Scientist: The target is Hcp, a type VI secretion system needle protein from Bacteroidales: MFGYTVFLKIGNLAASSLTDMYKDSYQLIGCEFGFAQGIDIKGQAQTEVKGGTFYVTYPHLPNRDMIQWMLDARKYQSGAIVVHDNQGSTLEKILFEQATCVDMEISYIRQGKSYIATKLTVQAQKLAFGTEVFENQWVF

The starting design is a 68-residue minibinder: GDDYAPPFQLRIIAIDPDGIRIPLRRRPDAEDDDDEIRRALREAIAVVRANPDLGEFVALLRLMIELL

The two are predicted to dock like this:
């Protein structure tokens, strides 16, 4: 009841993000976003900013759709990471476009209390954090 | 080169009977490694099947083979 809840939403069902209509919804226990950039000996950037990667932790075994997302290198999906407060109001919505699942780790720990977790690493072509947008330039 | 596809890396890690970790990452430079993935998944099934409490993991691993 108290605290935030975080969801991975996949499959926009409407043309507008205002409707919050998605095909699938997975409640998460973790979500992280990562960015990286190389620096030369003068402290100048050597490479493009590498971004659009996020990590989600889902406290269940993966379903068929998650497995297909991981195993099919050509399956790209769009959706959102949605954060709700303890009263169900949306605090934050991070949009992703053309995302592929590049890593999946399925864990089951039986010692002590049992834990099930599926951790996905997702690479998105585009991420939007409110008015801030990160977009990868994918080339031939 | 074809740079518009994100990189993938496949890895299957050994399963401890008291705990299981199944890390999968598909590598684009090993795009035709489905037979290696299938072999690794079948080996994992053999380990997991020895523990009857892990029947859901056997079903999961078989589903992964089916979806390759």
């Amino acid at each position: 009841m108290f605290g935030y809840t975080v969801f991975l939403k996949i499959g926009n069902l409407a043309a507008s993000s205002l409707t919050d209509m998605y095909k699938d919804s997975y409640q998460l226990i973790g979500c992280e976003f990562g960015f990286a950039q190389g620096i030369d000996i003068k402290g100048q950037a050597q490479t493009e900013v590498k971004g659009g990667t996020f990590y989600v932790t889902y406290p269940h075994l993966p379903n068929r759709d998650m497995i297909q997302w991981m195993l099919d290198a050509r399956k790209y999906q769009s959706g959102a990471i949605v954060v709700h407060d303890n009263q169900g109001s949306t605090l934050e919505k991070i949009l992703f476009e053309q995302a592929t699942c590049v890593d999946m780790e399925i864990s089951y720990i039986r010692q002590g209390k049992s834990y099930i977790a599926t951790k996905l690493t997702v690479q998105a072509q585009k991420l939007a954090f409110g008015t801030e947008v990160f977009e990868n330039q994918w080339v031939f | 080169g074809d740079d518009y596809a994100p990189p993938f890396q496949l890895r299957i890690i050994a399963i401890d009977p008291d705990g299981i970790r199944i890390p999968l990452r598909r590598r684009p430079d090993a795009e035709d490694d489905d037979d290696e993935i299938r072999r690794a998944l079948r080996e994992a099934i053999a380990v997991v099947r020895a523990n009857p409490d892990l029947g859901e993991f056997v079903a999961l691993l078989r589903l992964m083979i089916e979806l390759l």

How does it sit?

Colleague: All structures and binding outcomes here are computed predictions, not measurements. The binder's second strand pairs with a target strand, its I20, I22 and L24 making backbone hydrogen bonds to target Y108, I106 and M104. Its second helix and tail cover a hydrophobic patch including target L61, I67 and L71. Salt bridges link binder R21, R25 and E66 to target E105, D103 and R64.

Scientist: What does P6N/E56I do? Binder P6 grazes target Y76 and V102, and E56, in the helix, rests on target L61.

Colleague: It ranks worse, so the starting design remains the template, the design we build on. No reliable pose emerges, leaving no contacts to explain why.

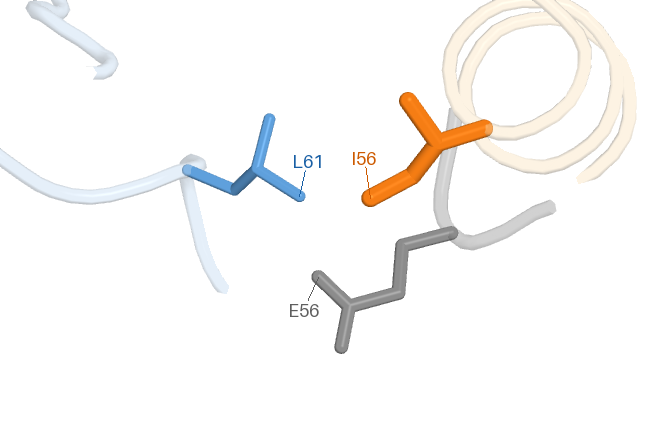
E56I near target L61, with the old side chain gray, the new one orange and target residues blue. Throughout, dashed lines are the polar contacts of just the one model drawn; the text goes by what most predictions agree on, which may be fewer bonds.

Scientist: And I20L/P23R, in the pairing strand? I20 lies against target Y108, while P23 skims target M104 and E105.

Colleague: This variant ranks far better and becomes the template. L20 keeps the backbone bond, and R23 lies along target D103 and E105, forming a salt bridge with D103. Arginine plausibly suits that acidic pair, and removing proline may regularize the strand, though neither swap is tested alone.

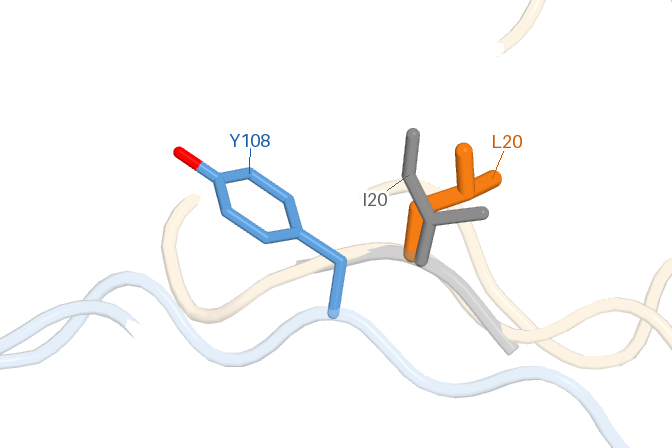
I20L beside target Y108.

Scientist: What about L20K/L68F? L20 pairs with target Y108, and the terminal L68 touches target L71.

Colleague: It is predicted to be very damaging. The binder cannot be placed reliably, so the cause is unclear.

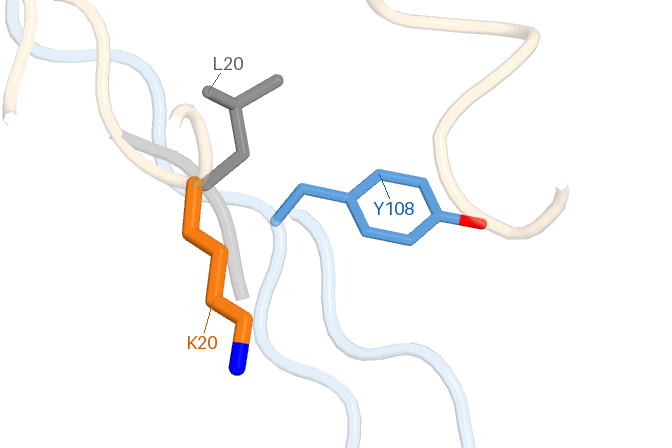
L20K beside target Y108.

Scientist: L54M changes a loop residue that leans on target Y108. How does it fare?

Colleague: It ranks worse. Methionine still reaches Y108, but binder D18 loses a hydrogen bond to target Q111. The more flexible side chain may brace this region less well.

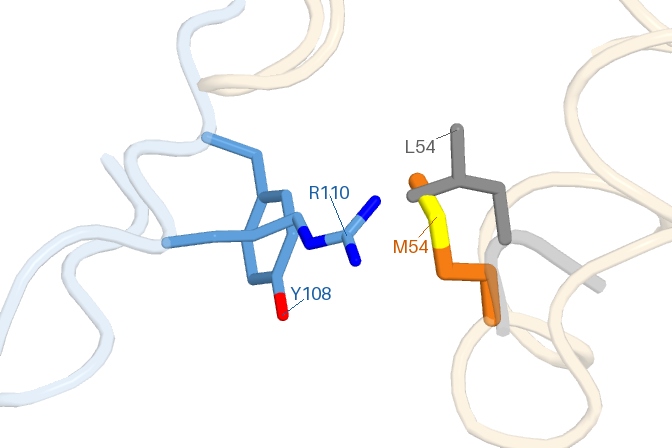
L54M with target Y108 and R110.

Scientist: And L63F/L68W? L63 sits against target R64 and I67, and L68 against target L71.

Colleague: Predicted binding is far worse. Both rings keep those partners, while binder L67 loses target R64 and picks up L71. The extra bulk may disturb how the helix sits.

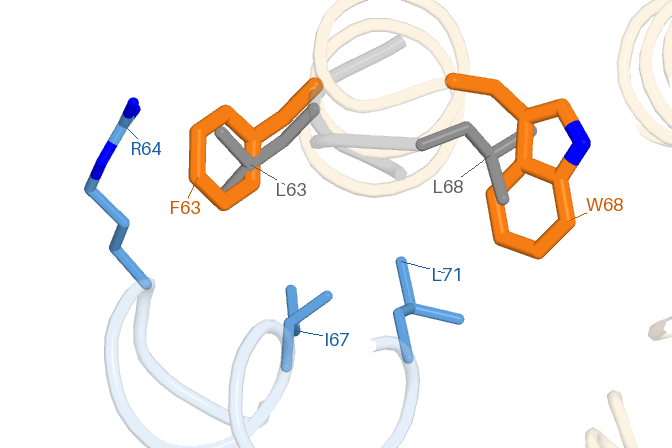
L63F/L68W with target R64, I67 and L71.

Scientist: What of R25G/R26V? R25 contacts target D103. R26 touches target A73 and V102 and hydrogen-bonds to the backbone of target M70 and L71.

Colleague: The pair ranks far worse. G25 makes only glancing contact. V26 still touches V102 and pairs with its backbone, but loses the bonds to M70 and L71. Valine's side chain cannot donate hydrogen bonds, and glycine may loosen the strand.

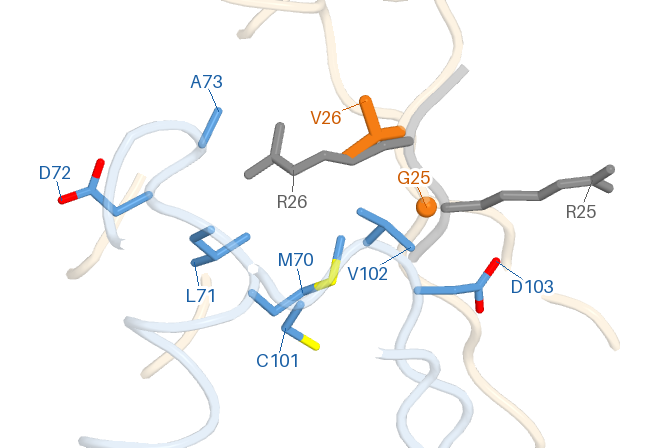
R25G/R26V with target M70, L71, A73, V102 and D103.

Scientist: What happens with M64R, where the helix meets target I67?

Colleague: This single swap is predicted to be severely damaging, and no dependable pose results. It probably forces a charge into the hydrophobic patch, where shedding water is costly.

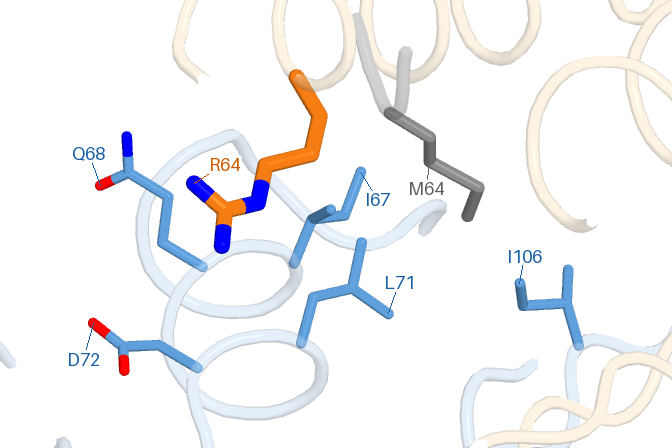
M64R with target I67, L71 and I106.

Scientist: And F8V/R26D? F8, in the first strand, touches target L71, whose backbone R26 also holds.

Colleague: It ranks worse. V8 meets target A73 instead, and D26 retains only its contacts with target V102. Aspartate cannot donate to backbone carbonyls as arginine does, which may contribute.

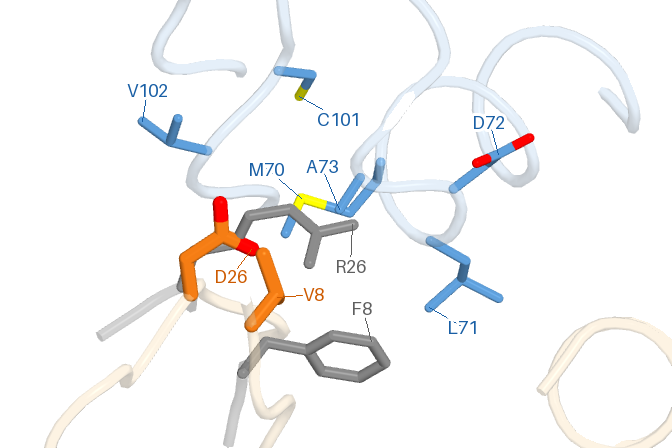
F8V/R26D with target M70, L71, A73 and V102.

Scientist: How about Y4R? In the template, this loop tyrosine has no steady partner.

Colleague: It is predicted to be tolerated, ranking about the same, and the template stays. R4 finds no lasting partner either, which probably explains the indifference.

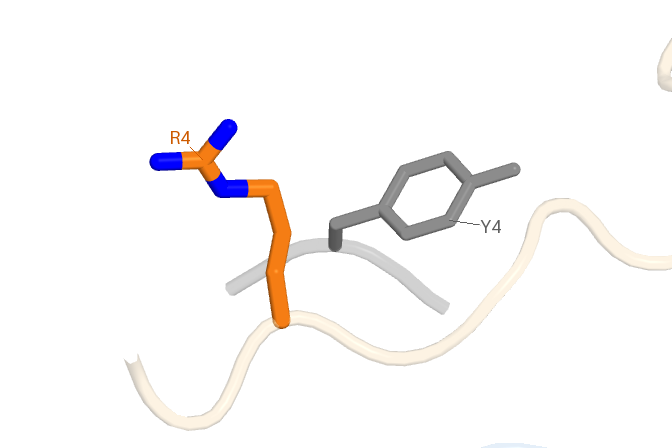
Y4R, with the old binder laid onto the new pose and no target residue close enough to draw.

Scientist: And L20I/L24P? L20 pairs with target Y108, while L24 pairs with target M104 and touches M70.

Colleague: That ranks far worse, with no trustworthy pose. Isoleucine allowed strand pairing in the starting design, so suspicion falls on proline, which lacks the amide hydrogen used in such pairing.

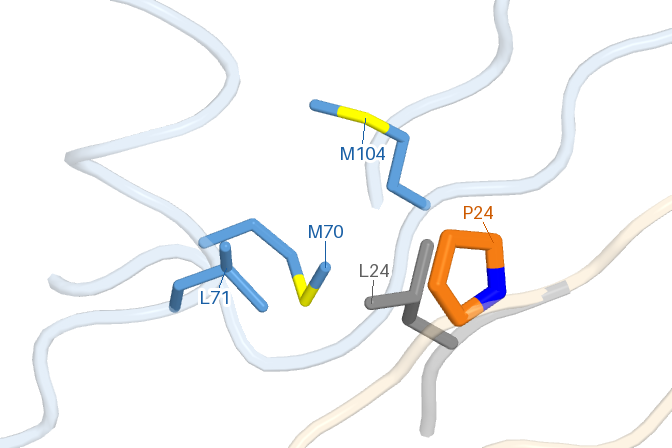
L24P with target M70, L71 and M104.

Scientist: What about Y4H/R25K? Y4 has no steady contact, and R25 rests on target D103.

Colleague: The ranking is essentially unchanged, and neither swap is kept. H4 stays free and K25 still meets D103, so lysine seems an adequate substitute there.

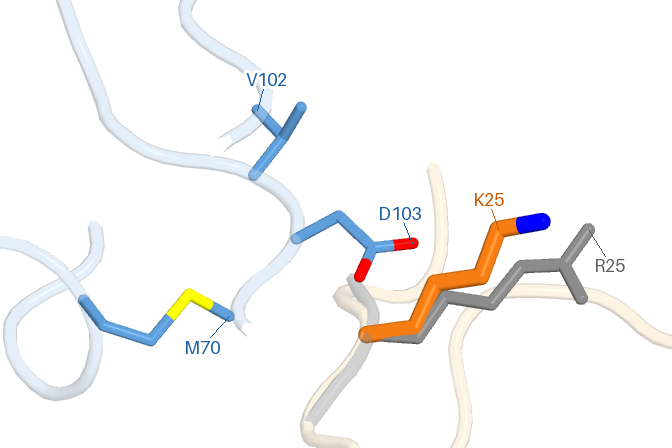
R25K with target M70, V102 and D103.

Scientist: And E56Q/L67V, in the helix? E56 now just brushes target L61 and I116, while L67 contacts target R64 and I67.

Colleague: It is predicted to be advantageous and becomes the template. Q56 stays peripheral, and V67 keeps both partners and adds target Q68. A compact side chain may fit better here, though removing the charge at 56 could also matter.

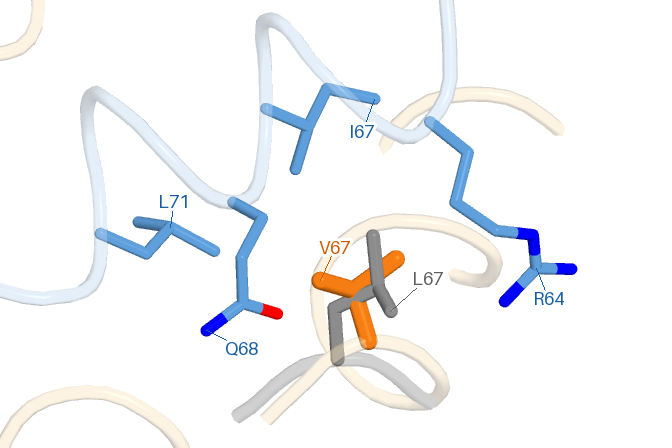
L67V with target R64, I67, Q68 and L71.

Scientist: What does L20R/R21Y do? L20 pairs with target Y108, and R21 lies over target S107 and E105, salt-bridging the latter.

Colleague: It is predicted to bind far worse. R20 keeps the backbone bond and Y21 the same neighbours, but that salt bridge goes and the pose shifts. Binder D18 also loses its bonds to target R110 and Q111. Adjacent strand side chains point opposite ways, so a charge at 20 probably cannot replace one at 21.

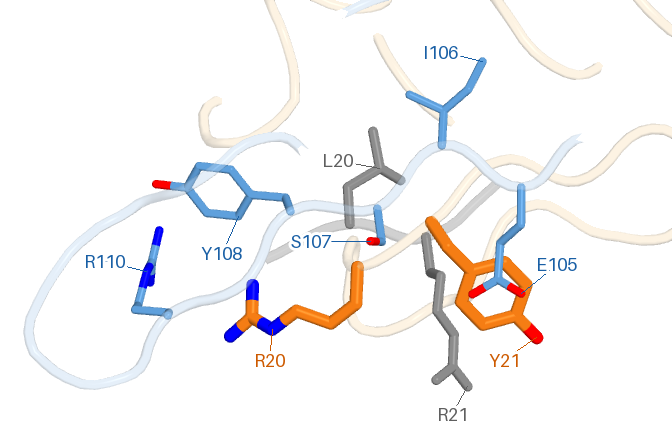
L20R/R21Y with target E105, S107, Y108 and R110.

Scientist: And G19R/R21L? G19 lightly touches target Y108, I109 and R110, and R21 has that bridge to E105.

Colleague: This one ranks worse. R19 only grazes Y108, and L21 keeps its neighbours without the bridge, again suggesting that positive charge matters at 21.

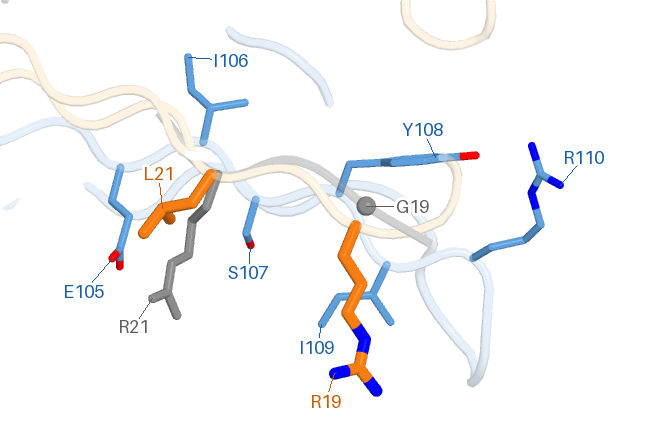
G19R/R21L with target E105, S107, Y108 and R110.

Scientist: How about L20F/R26M? L20 pairs with target Y108, and R26 hydrogen-bonds to the backbone of target M70.

Colleague: The prediction is far worse binding. F20 lies against Y108, and M26 keeps target A73 and V102 but loses M70. Length without a hydrogen-bond donor may be insufficient at 26, though the ring at 20 could share the blame.

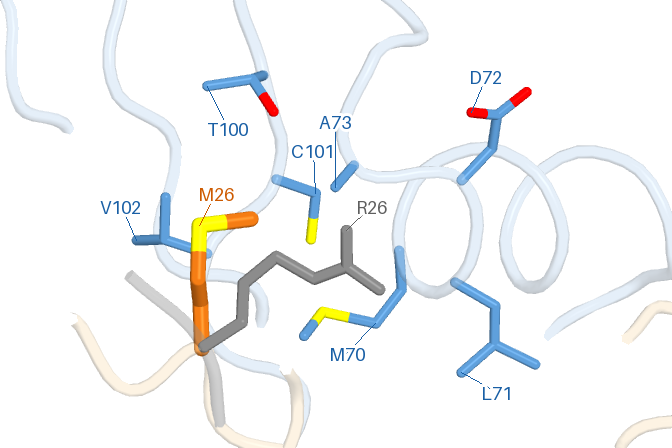
R26M with target M70, L71, A73 and V102.

Scientist: And G19A alone, at that light contact with target Y108, I109 and R110?

Colleague: It ranks better and becomes the template. A19 itself only brushes Y108 and I109, but binder D18 gains a salt bridge to target R110. Alanine may steady the backbone and position its neighbour while adding little bulk.

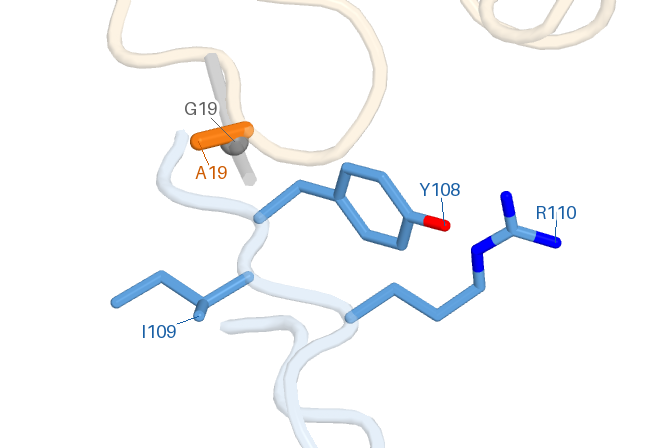
G19A with target Y108, I109 and R110.

Scientist: What of L20Y/R23D? L20 now rests on target Y108, and R23 bridges to target D103.

Colleague: It is predicted to be very damaging. Y20 keeps only the backbone bond, D23 sits near the like charge of target E105, and binder R21 loses its bridge to E105. Repulsion is a likely contributor.

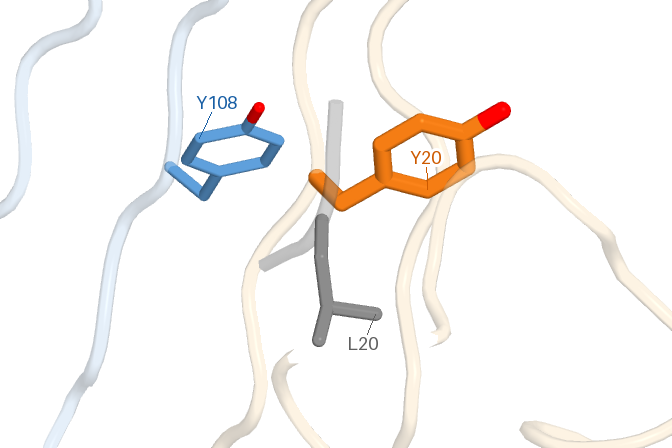
L20Y beside target Y108.

Scientist: And I22Y/L60I? I22 pairs with target I106, and L60 nestles against target P62 and I106.

Colleague: It ranks far worse, and its placement is uncertain. Strand and helix converge on I106, so there may be little room for a ring or different branching.

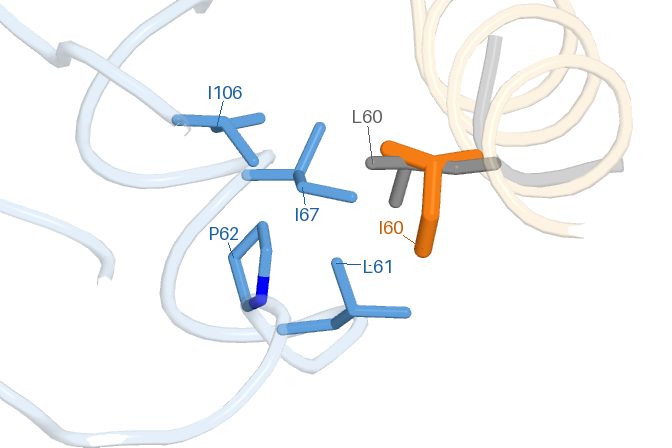
L60I with target L61, P62, I67 and I106.

Scientist: What about F8I/R23P? F8 contacts target L71, and R23 spans target D103 and E105.

Colleague: Predicted binding is far worse, with no convincing pose. Restoring proline removes both the charge and a backbone amide hydrogen, a likely cause, although F8I may add to the loss.

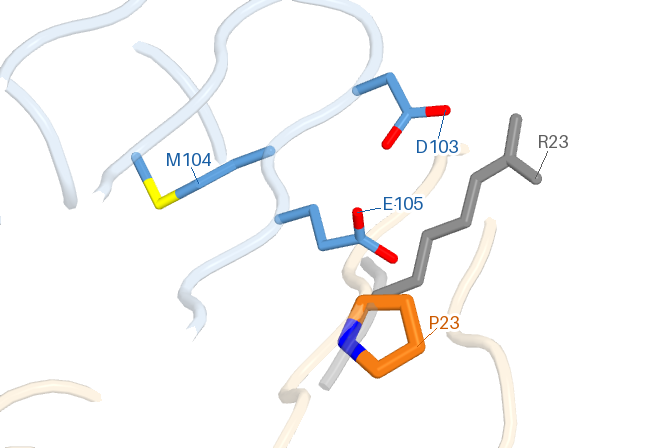
R23P with target D103, M104 and E105.

Scientist: Which design comes out best overall?

Colleague: The one carrying G19A/I20L/P23R/E56Q/L67V, which ranks far better than the start and has a confidently predicted interface: GDDYAPPFQLRIIAIDPDALRIRLRRRPDAEDDDDEIRRALREAIAVVRANPDLGQFVALLRLMIEVL

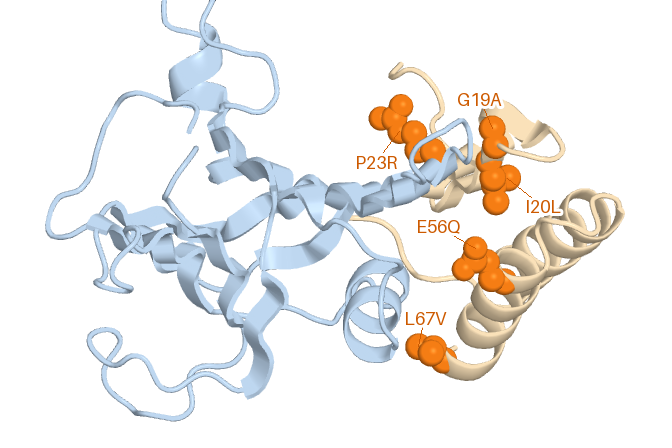
The final complex, with the target pale blue, the binder pale orange and side chains that differ from the start as orange spheres.

Scientist: So what does this target want from a binder?

Colleague: The predictions favor a strand whose positions 20, 22 and 24 pair with target Y108, I106 and M104 and carry aliphatic side chains, with alanine at 19. They favor arginines at 21 and 23 facing target E105 and D103, and another at 26 reaching the backbone of target M70 and L71. On the target's hydrophobic patch, the best design places F8, F57, L60, L63, M64, V67 and L68. At the edges, its D18 and D53 meet target R110, and its E66 meets target R64. Binder position 4 appears permissive, and 25 accepts lysine.

The predictions argue against arginine at 64 and methionine at 54. With less certainty, because those swaps come in pairs, they also disfavor proline in the pairing strand, losing the arginines at 21, 23 or 26, basic or aromatic residues at 20, and bulky rings at 22, 63 or 68.